# Reviewing a minibinder against ribosomal silencing factor RsfS

A tryptophan on a β-strand is the landmark of this site on ribosomal silencing factor RsfS, from an unclassified Bacteroidota bacterium. Hydrophobic side chains and acidic residues lie around it.

Target sequence: MVKINKNSTKLVKTITEAIQDKKGSNITVLDLRALGSAISDYFIVCTGNSRPQVEAIMDSILEKVKKTHGENPLGVEGRENAEWILLDFMDVIVHVFQPETRDFYKLEKLWSDAKVKNILDN

Starting binder, 76 residues: MSKLEKVAEEAAKIVKSMPPSERRKIASKLYEAFKKYGLANEESAEKALEILVEKGVISLTRMKFLLIGLIVKLKN

Computed backbone of the complex, before any changes:
Amino acid sequence: MVKINKNSTKLVKTITEAIQDKKGSNITVLDLRALGSAISDYFIVCTGNSRPQVEAIMDSILEKVKKTHGENPLGVEGRENAEWILLDFMDVIVHVFQPETRDFYKLEKLWSDAKVKNILDN
Amino acid sequence: MSKLEKVAEEAAKIVKSMPPSERRKIASKLYEAFKKYGLANEESAEKALEILVEKGVISLTRMKFLLIGLIVKLKN
């Protein structure tokens, strides 16, 4: 039976809204819960078109999650270059990419068996 | 020393020798190290990087970042 973590679902919603607030695009939610990988329950993948926008999206996520859930991430990676920022909320990992870097890594193809939900741009 | 322990030691040297911003180069060097020891697979990569977390060489979040980059290399 697939484990359902309602706190992760609420966190995904908050993060998605934070990305939309800063006009993040191509928001894709990968539901990893049915797979054998134990990295996290969800990946959220999105695009910012420039370093400043990627940083703004990251800041929006950090602020909204803290305000709504009282949570900080376990860690943040990739901040210095802002080509790919990873925010580790344990059950949910957020990937904020510039477009060229997203096209290079193609995370969606690596977890092609995950349940995929594309969130419409605002 | 086991193959897993040898590759973990080499991985530690690679991570310590390069700035974190050189992510693609770090991922490439890690991949070549795992390939050299016949351990270029997801399970071995995870176990070796967990050794680095246990030894305090990298954080858990850094391990996840590195592991995702390695999985890209392993599956391409």
């Amino acid at each position: 039976m697939v484990k359902i973590n309602k706190n992760s679902t609420k966190l995904v919603k908050t993060i998605t809204e934070a990305i939309q607030d800063k006009k993040g695009s191509n928001i894709t939610v990968l539901d990893l819960r049915a797979l054998g990988s134990a990295i996290s329950d969800y990946f959220i993948v999105c695009t910012g078109n420039s370093r400043p926008q990627v940083e703004a999206i990251m800041d929006s996520i950090l602020e909204k999650v803290k305000k709504t859930h009282g949570e900080n991430p376990l860690g943040v990676e990739g901040r210095e270059n802002a080509e790919w920022i990873l925010l580790d909320f344990m059950d949910v990992i957020v990937h904020v990419f510039q477009p060229e870097t997203r096209d290079f890594y193609k995370l969606e193809k690596l977890w092609s068996d995950a349940k995929v939900k594309n969130i419409l741009d605002n | 020393m086991s193959k897993l322990e040898k590759v973990a030691e080499e991985a530690a040297k690679i991570v310590k020798s390069m700035p974190p911003s050189e992510r693609r180069k770090i991922a490439s060097k890690l991949y070549e190290a795992f390939k050299k020891y016949g351990l270029a697979n997801e399970e071995s990569a995870e176990k070796a990087l967990e050794i680095l977390v246990e030894k305090g060489v990298i954080s858990l979040t850094r391990m996840k970042f590195l592991l995702i980059g390695l999985i890209v290399k392993l599956k391409n």

Every structure and every effect on binding described here was computed, not measured.

The starting binder laid helix 4 across the site, while its helix 2 reached the landmark, target W84, and target F104. Each variant was built on the baseline, the best design up to that point, and compared with it.

## 1. F65A/V72S

Both swaps were on binder helix 4, where F65 lay against target E77, W84 and L86, and V72 against target Y105 and L110. The pair was predicted to reduce affinity sharply. No reliable pose emerged. Shrinking both side chains probably removed too much hydrophobic surface, though their shares could not be separated.

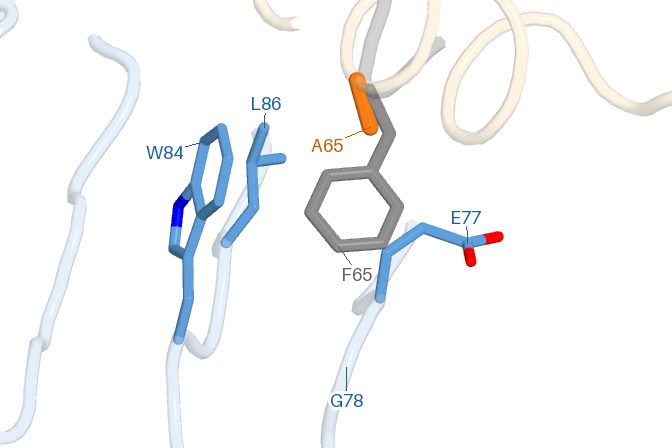
F65A overlaid on the earlier pose near target E77, W84 and L86, with the old side chain gray, the new one orange and target residues blue. Only one of the repeated predictions is pictured each time, with dashes for its possible hydrogen bonds; the text follows the consensus of the predictions, so the two can differ.

## 2. R24Y

R24, on binder helix 2, rested against target F104. Carrying tyrosine there, the binder was expected to attach far less firmly. The pose shifted, and Y24 only grazed target Y105. A rigid ring may have been unable to follow the path of the flexible, charged arginine.

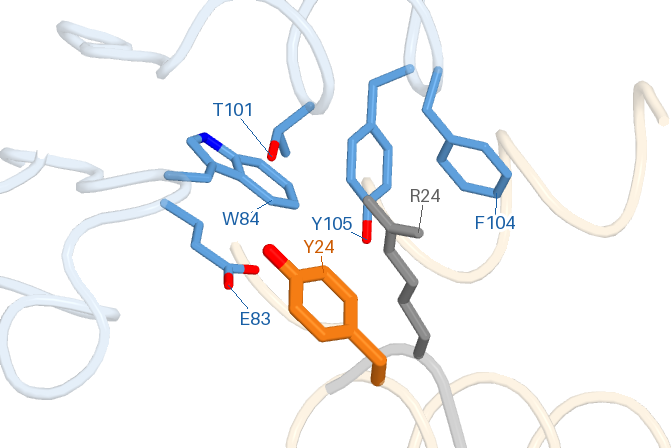
R24Y with target W84, T101, F104 and Y105.

## 3. F34H/I68T

F34, on binder helix 2, had no lasting target contact, while I68, on helix 4, sat among target F43, W84 and W111. Predicted binding suffered. In a different pose, T68 touched target L107 and hydrogen-bonded to W111, and H34 stayed off the interface. A small polar residue probably suited the aromatic cluster poorly, but H34 could also have disturbed the binder's fold.

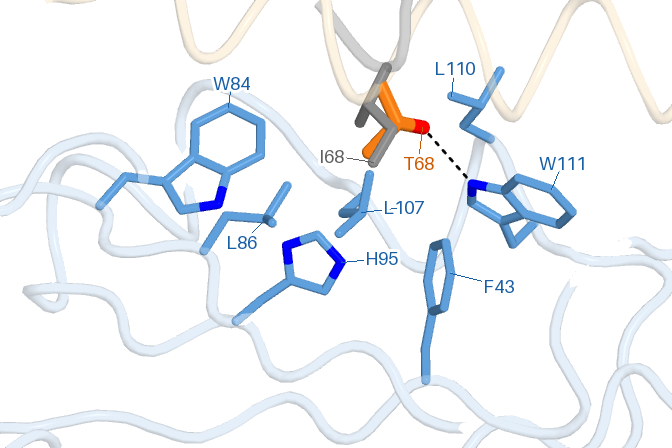
I68T with target F43, W84, L107 and W111.

## 4. T61N

Binder T61, on helix 4, lay against target G75 and hydrogen-bonded to target D88. Asparagine was predicted to lower affinity greatly. The binder docked differently, with N61 touching target I39 and hydrogen-bonding to the backbone of target L35. Threonine's compact shape and hydroxyl probably fitted the original spot in a way the longer amide could not.

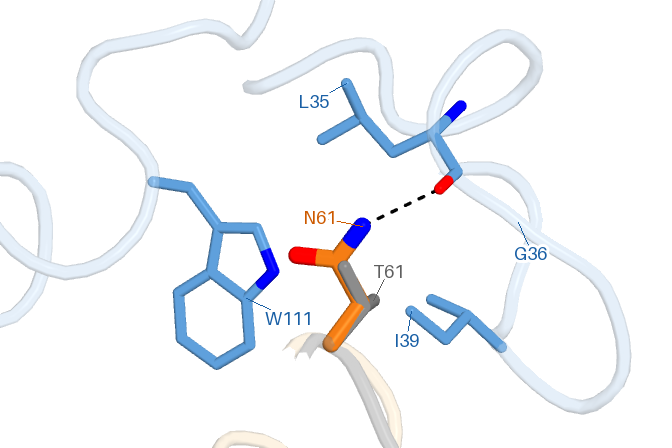
T61N near target L35, G36 and I39, with the old binder overlaid.

## 5. K64Y/I68A

On binder helix 4, K64 formed a salt bridge with target D88, and I68 met the aromatic cluster of target F43, W84 and W111. With both swaps, modelled attachment was far weaker. The variant found no dependable pose. It had given up a charge pair and hydrophobic bulk together, and either loss might have been enough.

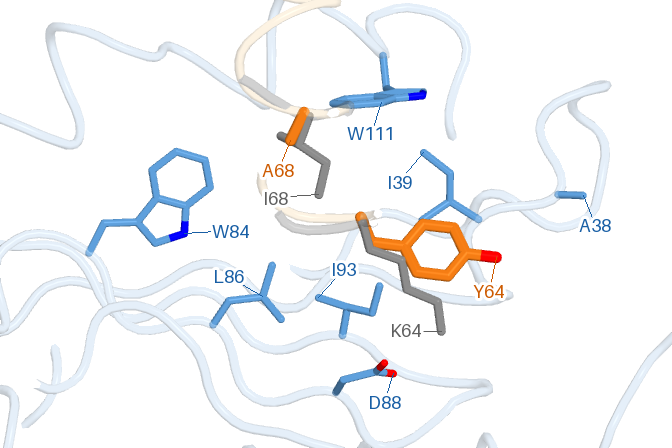
K64Y/I68A overlaid on the earlier pose near target I39, W84, D88 and W111.

## 6. R24H/R62Y

Binder R24 leaned on target F104, and R62, on helix 4, formed a salt bridge with target E77. Computed binding suffered badly. The pose moved: H24 lay against target L74 and G75, hydrogen-bonding to the L74 backbone, while Y62 touched target I39. Losing positive charge beside an acidic surface was a plausible cause, although neither swap was isolated.

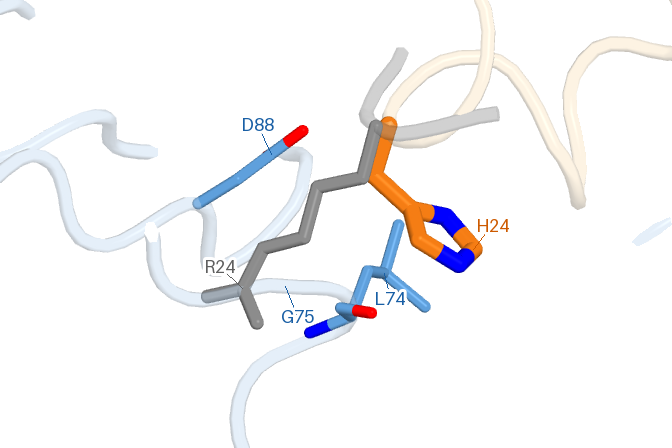
R24H near target L74, G75 and D88, with the old binder overlaid.

## 7. T61D/F65H

Binder T61 hydrogen-bonded to target D88, and F65, one turn along, covered target E77, W84 and L86. These swaps were predicted to cut affinity steeply. In a new pose, D61 touched target S37 and hydrogen-bonded to W111 and the A38 backbone, while H65 met target I39, F43 and W111. In the original pose, aspartate would probably have repelled D88, and histidine would have made a more polar cover for L86.

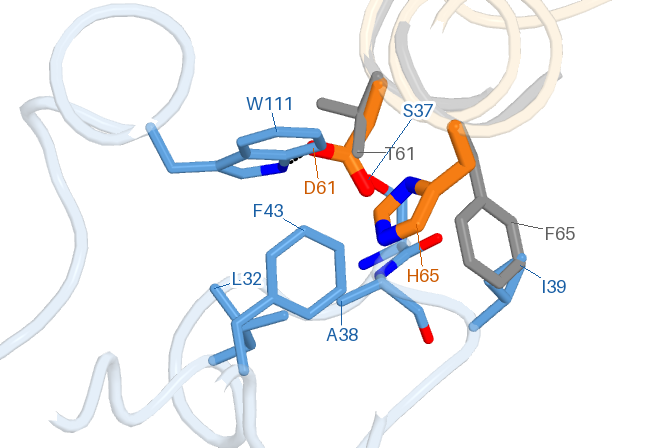
T61D/F65H near target S37, A38, I39, F43 and W111, with the old binder overlaid.

## 8. S21G/R62L

S21, in a binder loop, just brushed target N81, and R62 paired with target E77. Carrying both swaps, the binder was expected to hold far less firmly. Its placement became uncertain. Leucine could not replace the charge pair, which made it the likelier cause, though glycine may also have loosened the loop.

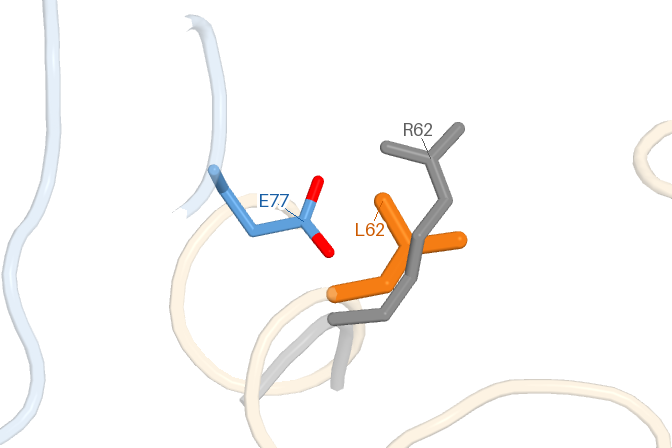
R62L overlaid on the earlier pose beside target E77.

## 9. L60V

Binder L60, on helix 4, lay against target L74. With valine, predicted binding deteriorated severely. The pose changed, and V60 kept no consistent target contact. Valine is shorter and less comfortable in a helix, and either property may have mattered.

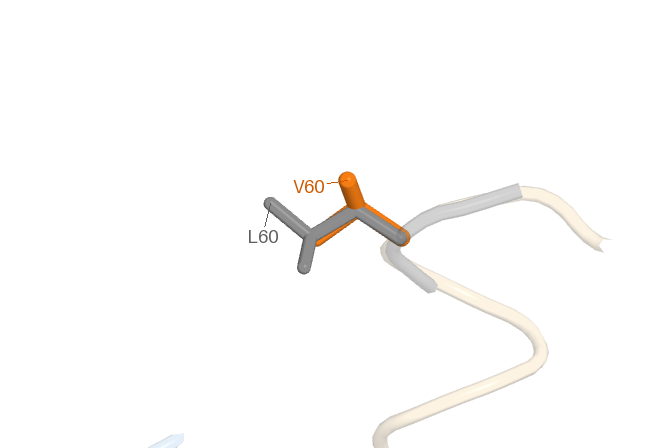
L60V with the old binder overlaid and no target residue near enough to draw.

## 10. R62Q

This swap changed only binder R62, the salt-bridge partner of target E77. It was predicted to reduce affinity drastically. No trustworthy pose remained. Glutamine is polar and fairly long but neutral, so hydrogen-bonding ability alone was apparently insufficient here.

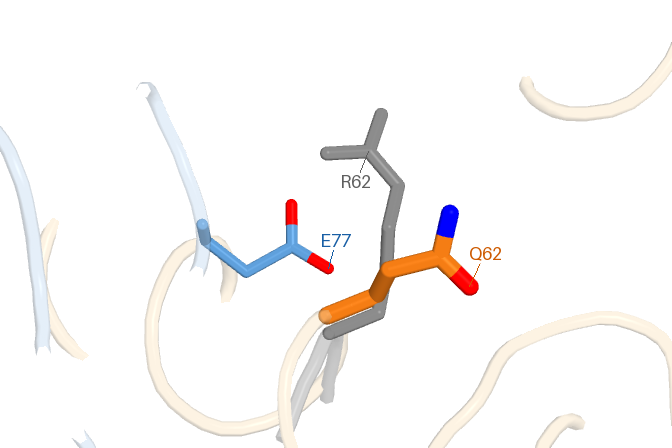
R62Q overlaid on the earlier pose beside target E77.

## 11. L60R/R62K

Binder L60 touched target L74, and R62 paired with target E77. With these swaps, the binder was predicted to attach more firmly, and the variant became the baseline. K62 kept the salt bridge, while R60 only skimmed L74. The contacts did not explain the gain. Extra positive charge near an acidic surface may have helped, but neither swap could be credited alone.

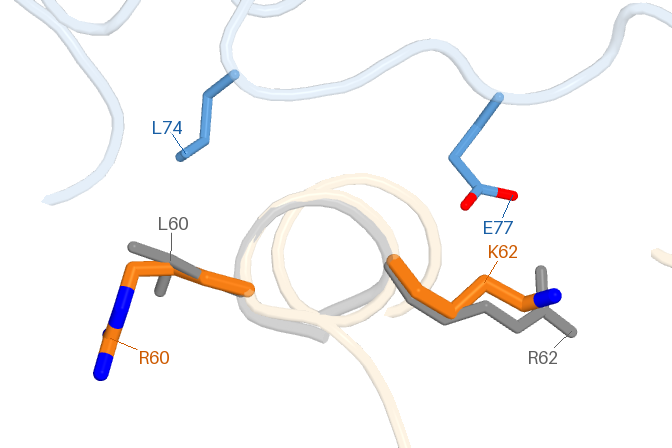
L60R/R62K with target L74 and E77.

## 12. K62N

In the new baseline, binder K62 held the salt bridge to target E77. With asparagine, modelled binding suffered heavily. The variant could not be placed with confidence. This amide lacked both the charge and the reach of lysine, which probably left E77 without a partner.

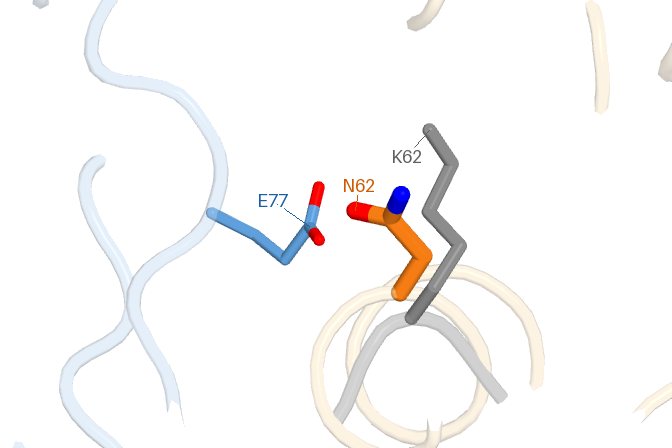
K62N overlaid on the earlier pose beside target E77.

## 13. S21A/K62M

The backbone of binder S21 now hydrogen-bonded to target N81, and K62 paired with target E77. The double swap was predicted to weaken affinity greatly. No credible pose was found. Methionine approximates lysine's length without its charge, again pointing to charge, although a contribution from S21A could not be excluded.

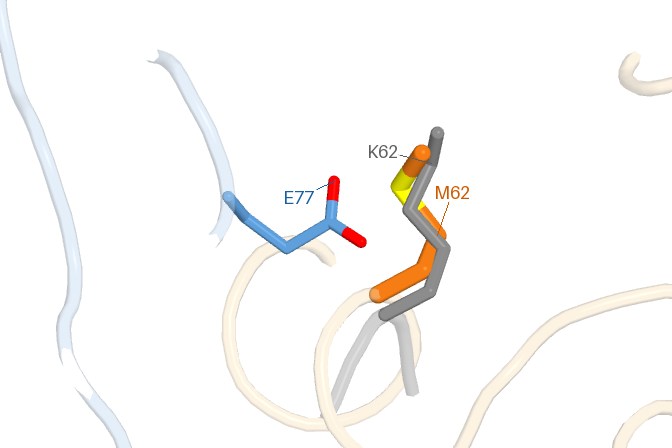
K62M overlaid on the earlier pose beside target E77.

## 14. F65M

Binder F65 spanned target E77, G78, W84 and L86. Carrying methionine, the binder was expected to hold more firmly, and this swap joined L60R/R62K in the baseline. M65 kept E77, W84 and L86 but not G78. Binder R23 gained a salt bridge with target E80, and binder T61 came against target E77. Binder K62 still touched E77 but lost its salt bridge. A flexible hydrophobic chain may have let the helix settle better than the ring had.

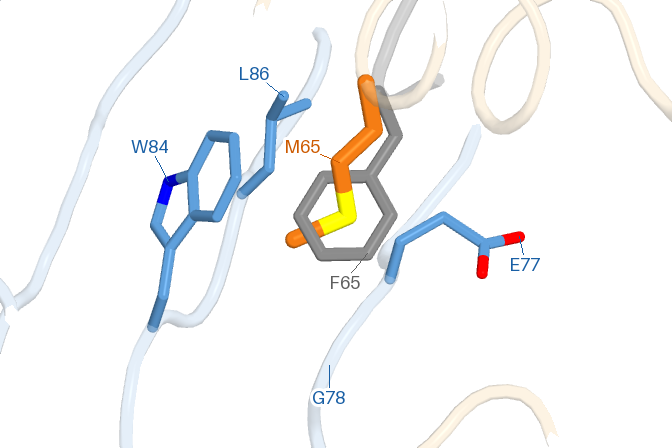
F65M with target E77, G78, W84 and L86.

## 15. K62S

Binder K62 now lay against target E77 without a salt bridge. With serine, computed binding fell steeply. The variant had no well-defined pose. Lysine therefore seemed to supply more than one particular bond, perhaps a broader electrostatic attraction along with its packing.

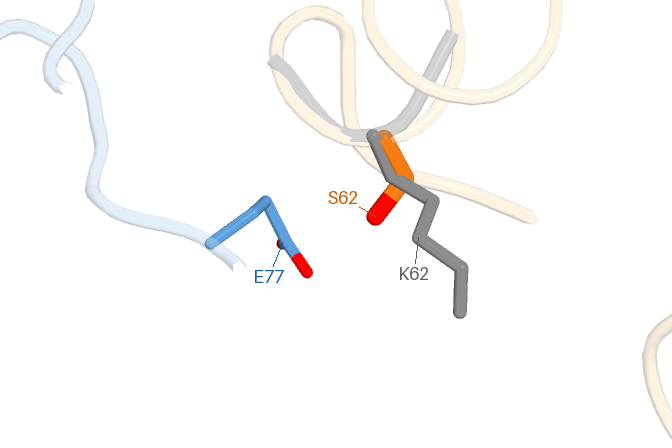
K62S overlaid on the earlier pose beside target E77.

## 16. S21A/V72I

The backbone of binder S21 hydrogen-bonded to target E80, and V72 sat against target Y105 and L110. The pair was predicted to leave affinity about the same and was not carried forward. A21 only brushed target E80 and N81, while I72 kept valine's partners. Binder I71 gained contact with target L110, and binder K64 lost target I39. These small changes may have offset one another.

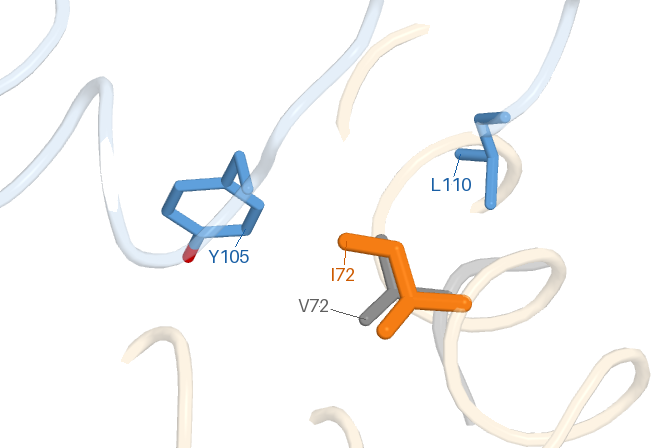
V72I with target Y105 and L110.

## The final design

The best design overall was variant 14, carrying L60R/R62K/F65M. Its interface was modelled with confidence, and it was predicted to bind far better than the start.

Final sequence: MSKLEKVAEEAAKIVKSMPPSERRKIASKLYEAFKKYGLANEESAEKALEILVEKGVISRTKMKMLLIGLIVKLKN

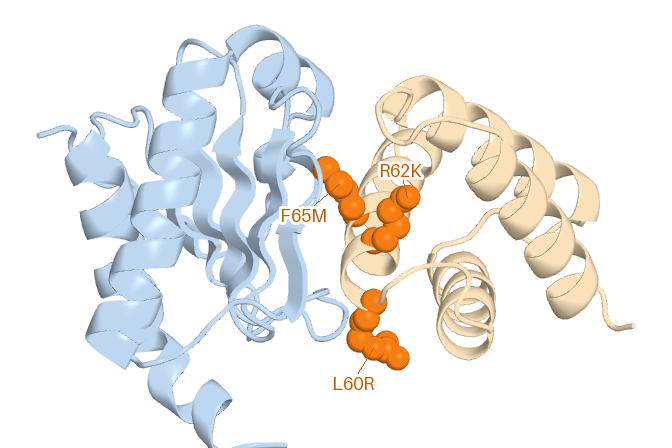
The final complex, with the target pale blue, the binder pale orange and side chains differing from the start as orange spheres.

## What the target wanted

The predictions favored a hydrophobic stripe along binder helix 4: flexible M65 over target W84 and L86, I68 against target I39, W84 and W111, and valine or isoleucine at 72 against target Y105 and L110. Variants with small or polar residues on this stripe all fared worse, though each carried a second swap.

Beside the stripe, they favored positive side chains facing the target's acids. The clearest case was binder position 62, next to target E77, where every variant lacking lysine or arginine lost heavily. In the final model, binder K64 paired with target D88, R23 with target E80, and R24 with target E100 while also lying on F104.

Binder position 61 favored threonine, hydrogen-bonded to target D88 and the G75 backbone. Position 60, by target L74, accepted the longer leucine or arginine. The single swaps that the predictions warned against were tyrosine at 24, valine at 60, asparagine at 61 and neutral residues at 62.